Scientist: The target is a flavin reductase like domain-containing protein from Bacillota.

Its sequence is: MSKVSMSGSNDFCPQCLYLYGTYKENGEPNYGLFCWATYCWDEGLKFVACIGQDKLTRDRIRAEGVFSASVVSEALLPAADFCGTHPGYEFDKSEKVESEKGGVLNVPVPKASPWTLELQVDKTLHLDDKKESEIYICTIKNVMAEEYLAGDADFEKRLRQAAPVISVSDKYLSINPAPLGDWGSMG

The starting nanobody, numbered sequentially along the chain, is: QVQLVESGGGLVQAGGSLRLSCVVSGSFRKILISGWYRQAPGKQRELVAAIDAGGNLYYVDSVKGRFTISKDNAKKTVYLQMNSLKPEDTADYFCNLYIFSGFTNYVWGQGTQVTVSS

A model of the two together, with the target as the first chain:
């Protein structure tokens, strides 16, 4: 198997997929679909999000310092795709995603997502001189989760029921819920 | 880099018609939304018409039934057919694309002036 050198690209790098929720100035929910996110550990689990320019979601995060990040299930995917392909300034998304209020933070939670993080921004890093792209490092203040995801040991069944979606390039992919094995036990 | 070139603006009498064209060139993966905005002197820029990748059409109420957005993928051109023009339609008209090229962003044209005389 031979390799070639290529320009920098993430075209075949699987990415987590989240629907970010914020309330607009008028109190209605707005959602965006994002995959430039990860986790880190600093005296607890933190969420890390990179958000680019010209996004209503970014502007609302700047104003409020809070947002939600929700796992995109297969059931949520059509609405999430609309949210990711239509900018919130021009298109009202409140009717596309049935929402409820967060348990701790003033953030909208999509009812069709099995797992929503309620996030408070701790630190903001700017990626360019124009301050158009930002990285947020966030404390997870609460999790709103479907009951079947709490405390049950049957991982494969729960993951199959949650049916989370990931992205690779511009494609949405399902996850095969059958584990390949456990951390530390692949030998 | 994506570039947009508008044409078709000008002076027209009330009740008349104009067709705006926006020629799209450059490198991108996908156009998510094609649209026309306008800005009258002293006013904020407003969305006039849009067409998304699924073919759904959007119009501001003041132009419904009078304006038609369309596109010709072979010519890489977005059109705005403007009929039954009124003096309040006088504005600079801007072509806008919401595109994907590894990330999503807006691309704007330079604008074309439409003046509707009474």
């Amino acid at each position: 198997m031979s390799k070639v050198s290529m320009s920098g690209s993430n075209d075949f790098c699987p990415q987590c997929l989240y629907l970010y929720g914020t309330y607009k100035e008028n109190g209605e929910p707005n959602y965006g679909l994002f995959c430039w996110a990860t986790y880190c550990w600093d005296e607890g689990l933190k969420f890390v999000a990179c958000i680019g320019q010209d996004k209503l979601t970014r502007d609302r995060i700047r104003a409020e310092g809070v947002f939600s990040a929700s796992v995109v299930s297969e059931a949520l995917l059509p609405a999430a795709d609309f949210c990711g392909t239509h900018p919130g300034y021009e298109f009202d998304k409140s009717e596309k995603v049935e929402s409820e209020k967060g348990g701790v933070l003033n953030v909208p939670v999509p009812k069709a997502s099995p797992w929503t993080l309620e996030l408070q921004v701790d630190k903001t890093l700017h990626l360019d001189d124009k301050k158009e792209s930002e990285i947020y490092i966030c404390t997870i203040k609460n999790v709103m989760a479907e009951e079947y995801l709490a405390g049950d040991a049957d991982f494969e069944k729960r993951l199959r029921q949650a049916a989370p979606v990931i992205s690779v390039s511009d494609k949405y992919l399902s996850i095969n819920p059958a584990p390949l094995g456990d951390w530390g036990s692949m030998g | 880099q994506v570039q947009l070139v508008e044409s078709g603006g000008g002076l027209v009498q009330a009740g008349g018609s104009l067709r705006l064209s926006c020629v799209v060139s450059g490198s991108f993966r996908k156009i998510l939304i094609s649209g026309w905005y306008r800005q009258a002197p002293g006013k904020q820029r407003e969305l006039v018409a849009a067409i998304d990748a699924g073919g759904n059409l959007y119009y501001v109420d003041s132009v419904k039934g009078r304006f038609t957005i369309s596109k010709d993928n072979a010519k890489k051109t977005v059109y705005l057919q403007m009929n039954s023009l009124k003096p309040e339609d006088t504005a600079d008209y801007f072509c806008n694309l919401y595109i994907f090229s590894g990330f999503t962003n807006y691309v704007w044209g330079q604008g074309t002036q439409v003046t509707v005389s009474s």

Colleague: All structures and binding changes here are computed by a predictive model, not measured.

Scientist: Would you expect A50L with Y106M to destabilise the complex?

Colleague: Yes, it is likely destabilised, and the model cannot place the binder reliably. In the starting design, CDR3's Y106 lies against the target's D54, P87 and E90 and hydrogen-bonds to E90, while CDR2's A50 grazes the target's F91. Methionine lacks the ring and hydroxyl, and leucine may crowd F91, so either could be responsible.

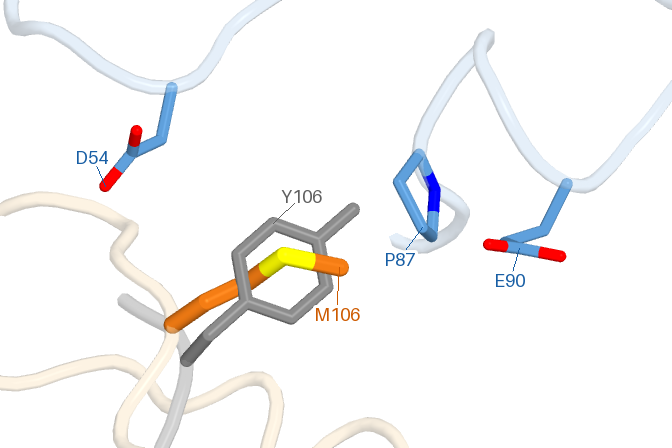
Y106M beside the target's D54, P87 and E90, with the old side chain gray, the new one orange and target residues blue. Throughout, dashed lines are the polar contacts of just the one model drawn; the text follows the consensus of the predictions, so the two can differ.

Scientist: Assume D52T and T104E are introduced instead. Is binding predicted to drop?

Colleague: Yes, it's predicted to drop sharply, with no dependable bound structure. The binder's D52, in CDR2, rests against the target's H86 and hydrogen-bonds to it, and T104 in CDR3 hydrogen-bonds to the target's K55. Glutamate might seem a good partner for that lysine, but any benefit could be outweighed by losing the aspartate at H86.

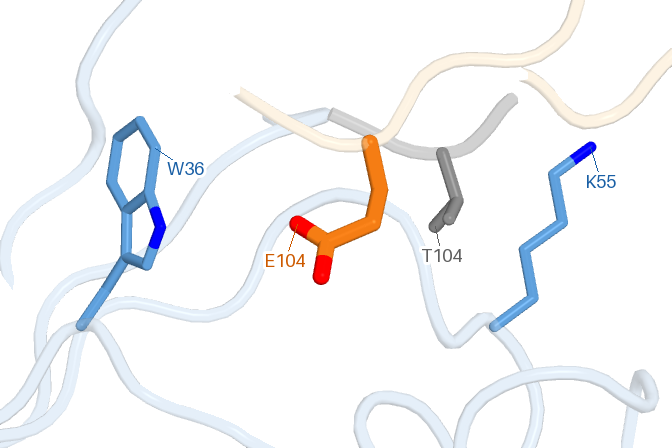
T104E with the target's W36 and K55.

Scientist: Were the binder to carry Y98V and T104W, how would it fare?

Colleague: Likely far worse than the starting design, again without a trustworthy placement. CDR3's Y98 covers the target's T85 and P87 and, like T104, hydrogen-bonds to K55. Valine probably falls short of that surface, and tryptophan may be awkward to fit at 104.

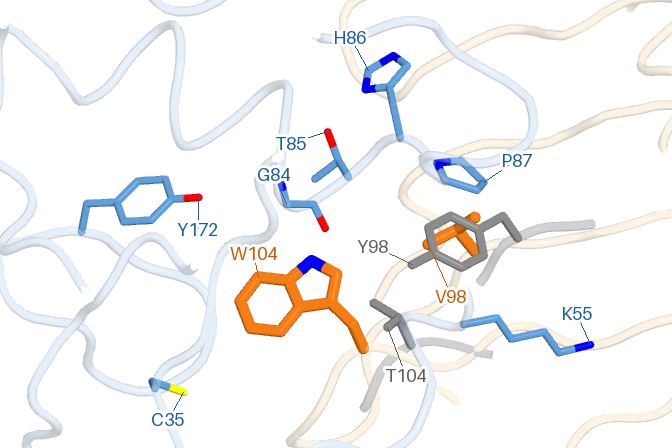
Y98V and T104W near the target's K55, T85 and P87.

Scientist: Tell me whether A50S with D52E leaves binding better or worse.

Colleague: Much worse, by prediction, and the model settles on no clear arrangement. Glutamate keeps D52's charge but adds a carbon, which may spoil the hydrogen bond to the target's H86. Serine also puts a polar group beside the target's F91, so the cause stays uncertain.

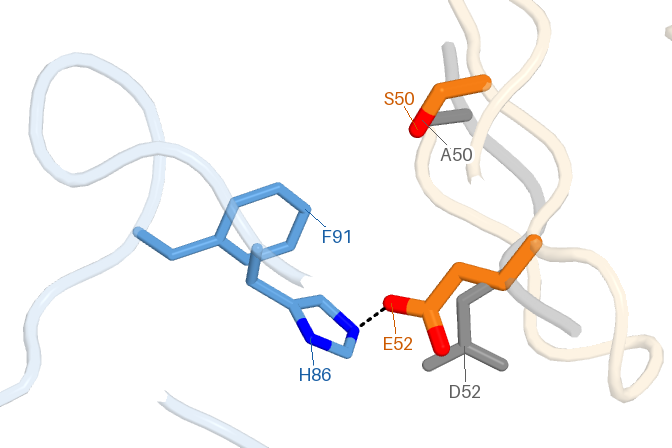
D52E and A50S with the target's H86 and F91.

Scientist: Say we engineer in I33Y and G102I. Gain, loss, or no real change?

Colleague: A large predicted gain, making this candidate the best design so far. In CDR1, Y33 meets the same target residues as I33, namely H86, P87 and F91, and an aromatic side chain plausibly fits those rings better. In CDR3, G102 brushes the target's W36, whereas I102 has no consistent partner.

Elsewhere, the binder's L47 gains contact with F91, F100 with D170 and N105 with Q53. Its Y37 loses a hydrogen bond to E90, and Y98 lets go of K55 and P87. With so much shifting, neither substitution can take sole credit.

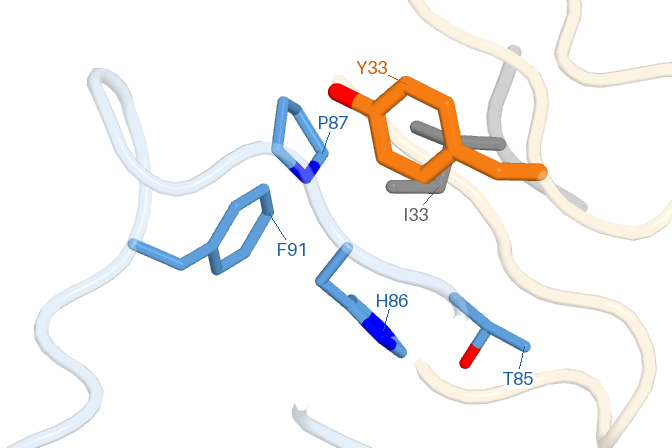
I33Y against the target's H86, P87 and F91.

Scientist: Building on that, would you expect Y33L and Y106Q to destabilise the complex?

Colleague: Yes, it is likely less stable than with the best design so far. L33 still reaches the target's H86, P87 and F91, but Q106 only skims P87, which Y106 lies against. The binder's R29 gains a salt bridge to D170 and its Y98 meets H86, apparently not enough to offset giving up the aromatic rings.

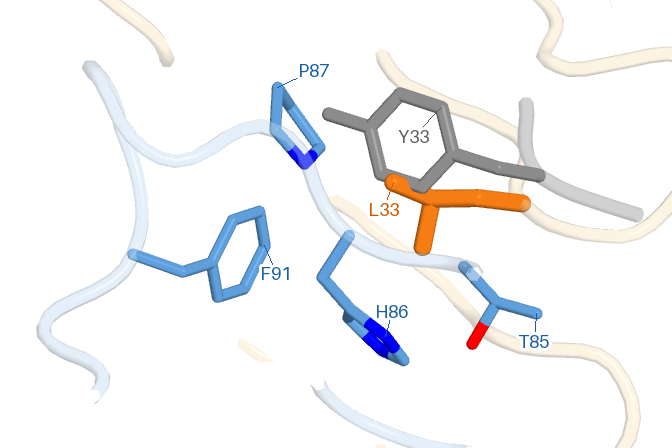
Y33L beside the target's H86, P87 and F91.

Scientist: Assume Y98W and Y106H go into the best design so far. Is binding predicted to drop?

Colleague: No, it's predicted to rise, and both are carried forward. Where Y98 sits against the target's T85, the broader W98 spans T85, H86 and P87. H106 leaves P87 for the target's Q53, lying against it and forming hydrogen bonds that involve each residue's backbone. The binder's N105 also turns its contact with Q53 into a hydrogen bond. Wider ring coverage and better polar pairing may both contribute.

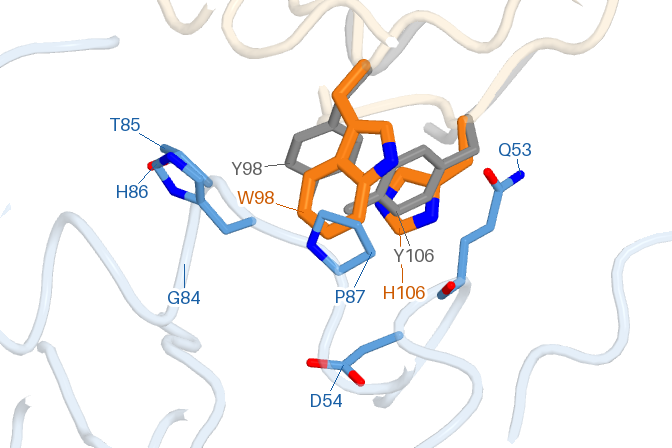
Y98W and Y106H with the target's Q53, T85, H86 and P87.

Scientist: Were that design to carry W98Y, F100Y and N105S, how would it fare?

Colleague: Likely worse. Y98 retreats to the target's T85 alone, and the short S105 loses the hydrogen bond to Q53. Y100 stays against D170, as F100 does. The binder's T104 regains its bond to K55, but K30 loses a salt bridge to D170, Y33 leaves H86, and H106 no longer lies against Q53. The shrinking at 98 and 105 seems the likelier cause.

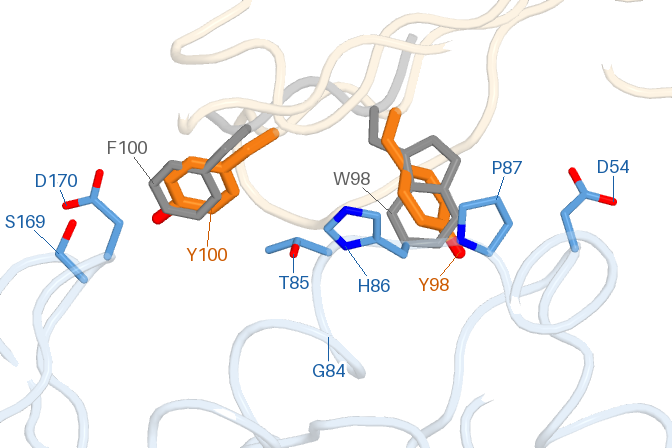
W98Y and F100Y with the target's T85, H86, P87 and D170.

Scientist: Tell me whether Y33W with D52G leaves binding better or worse than the best design so far.

Colleague: Far worse in the prediction, which yields no convincing complex. The binder's Y33 and D52 both engage the target's H86. Glycine removes the hydrogen-bonding side chain altogether, and tryptophan may be too large for the space by P87 and F91, though this candidate cannot show that separately.

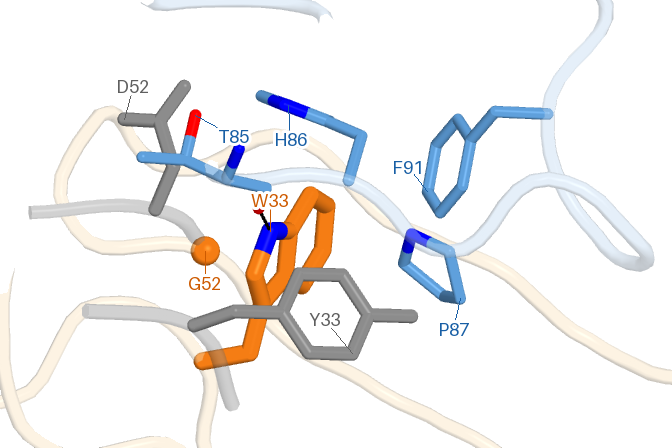
Y33W and D52G near the target's H86, P87 and F91.

Scientist: Say we engineer in L32I and F100S. Gain, loss, or no real change?

Colleague: A predicted loss. In CDR1, I32 keeps L32's contact with T85, on a target helix. In CDR3, S100 hardly reaches the target's D170, which F100's ring lies against. That suggests size matters at 100 even beside an acidic residue, although isoleucine's different branching could also cost something.

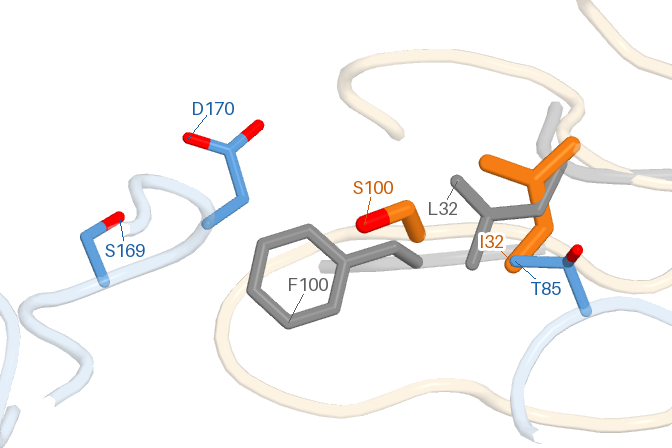
L32I and F100S with the target's T85 and D170.

Scientist: Would you expect K30R, Y33L and Y58W to destabilise the complex?

Colleague: Yes, it is likely destabilised. In CDR1, R30 preserves K30's salt bridge to the target's D170 but brings positive charge close to K171. L33 keeps H86 while losing P87 and F91, and the binder's D52 loses its hydrogen bond to H86. CDR2's W58 meets F91 as Y58 does, and F100 picks up S169. A looser hold around H86 and charge repulsion are both plausible causes.

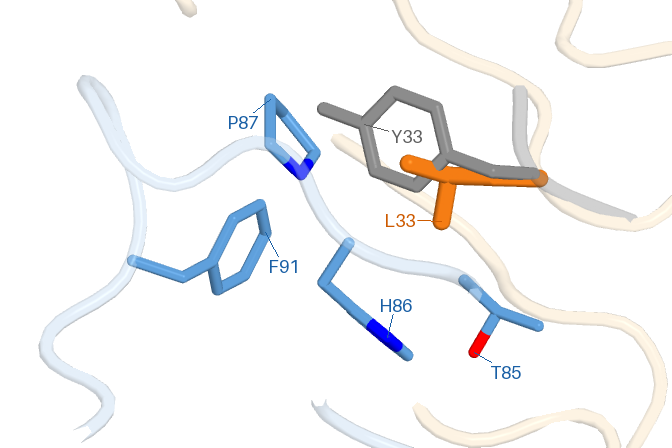
Y33L with the target's H86, P87 and F91.

Scientist: Assume Y58W, I102Y and F103S are introduced. Is binding predicted to drop?

Colleague: Yes, it's predicted to fall. In the best design so far, CDR3's I102 and F103 both lean on the target's W36. Y102 moves to S9 and D11, leaving the small, polar S103 against that tryptophan, probably a poorer cover for its ring. W58 still contacts F91 and the binder's F100 gains S169, but N105 loses its hydrogen bond to Q53.

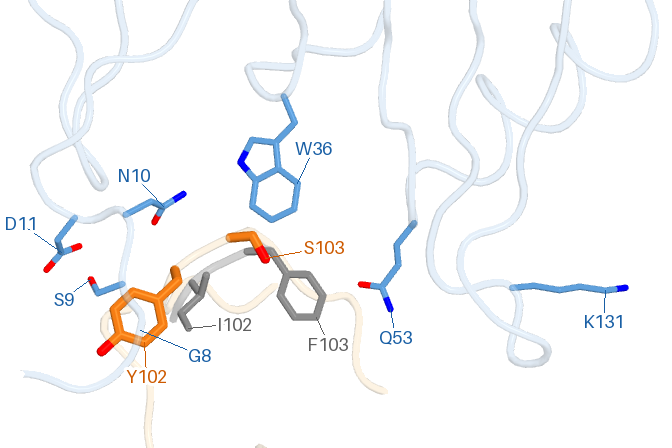
I102Y and F103S near the target's S9, D11 and W36.

Scientist: Were the binder to carry Y33G and A50I, how would it fare?

Colleague: Likely far worse than the best design so far, with no reliable docking. Glycine strips away the ring that meets the target's H86, P87 and F91. Isoleucine adds bulk where A50 only just reaches F91, and evidently does not make up for it.

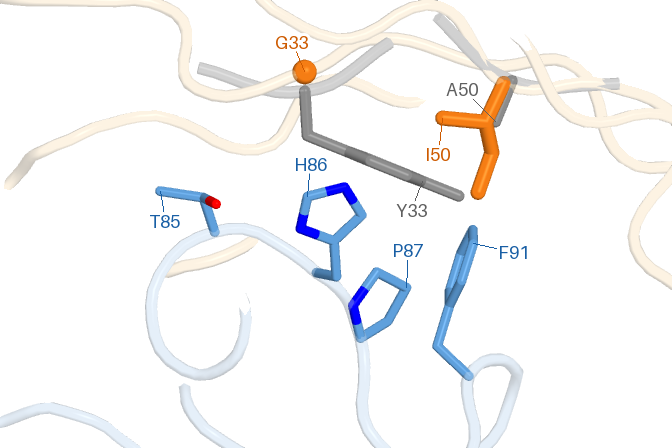
Y33G and A50I, laid onto the earlier design's pose, with the target's H86, P87 and F91.

Scientist: Tell me whether R29Y, Y33Q and D52Q leave binding better or worse.

Colleague: Much worse, as modelled, and the binder's position becomes uncertain. CDR1's R29 forms a salt bridge with the target's D11 and a hydrogen bond with S169, and tyrosine cannot supply that charge. The glutamines replace both the ring and the carboxylate that face H86. Any of these losses could matter.

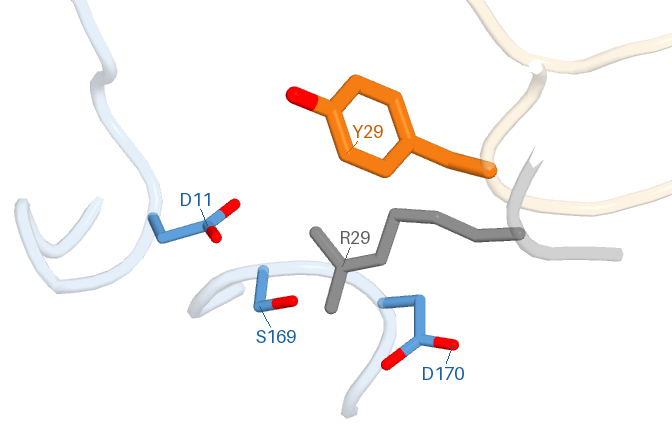
R29Y, laid onto the earlier design's pose, near the target's D11, S169 and D170.

Scientist: Say we engineer in Y33F, F100Y and T104I. Gain, loss, or no real change?

Colleague: A predicted gain, so this candidate becomes the best design so far. F33 retains the target's H86, P87 and F91, suggesting that tyrosine's hydroxyl is dispensable there. Y100 stays against D170, and I104 lightly touches G84 as well as the Q53 that T104 grazes. Such similar contacts don't explain the improvement.

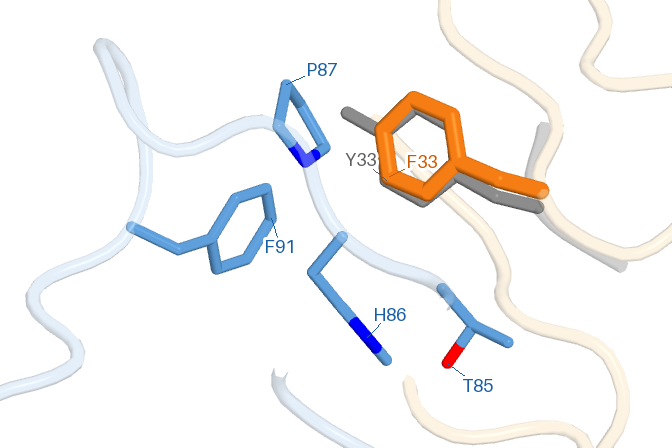
Y33F against the target's H86, P87 and F91.

Scientist: Would you expect R29L and L32H to destabilise that complex?

Colleague: Yes, it is likely destabilised by a wide margin. L29 has no lasting contact, so the salt bridge to the target's D11 and the hydrogen bond to S169 disappear. H32 still meets T85, and the binder's Y100 gains hydrogen bonds to the backbone of S169 and D170. Losing the arginine is the likeliest cause, though the histidine may contribute.

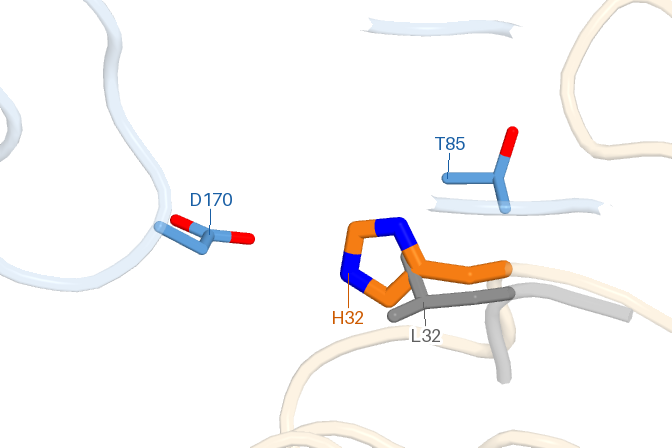
L32H beside the target's T85 and D170.

Scientist: Which design comes out best overall?

Colleague: The one carrying I33F, Y98W, F100Y, G102I, T104I and Y106H. It is predicted to bind far better than the starting design, with a confidently modelled interface.

Its sequence is: QVQLVESGGGLVQAGGSLRLSCVVSGSFRKILFSGWYRQAPGKQRELVAAIDAGGNLYYVDSVKGRFTISKDNAKKTVYLQMNSLKPEDTADYFCNLWIYSIFINHVWGQGTQVTVSS

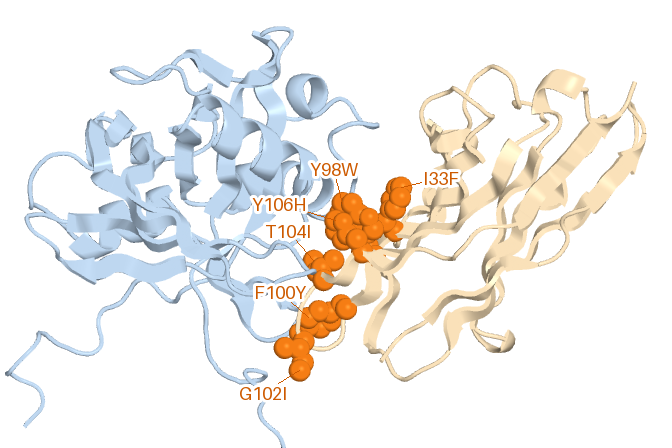
The final complex, with the target pale blue, the binder pale orange and side chains that differ from the start as orange spheres.

Scientist: So what does this target want from a binder?

Colleague: The predictions favor rings over the target's T85, H86, P87 and F91: phenylalanine or tyrosine at binder position 33 and tryptophan at 98, supported by L32 and Y58, with framework Y37 and L47 against E90. They also favor aspartate at 52 to hydrogen-bond to H86.

Around that centre, they favor R29 and K30 pairing with the target's D11 and D170, an aromatic residue at 100 against D170, hydrophobic I102 and F103 on W36, and N105 and H106 hydrogen-bonding to Q53.

Avoid replacing A50 or D52, removing the charge at 29, or shrinking the side chains at 98, 100 and 103, since every candidate doing so is predicted to bind worse. Each candidate combines substitutions, so these preferences for individual positions remain inferences.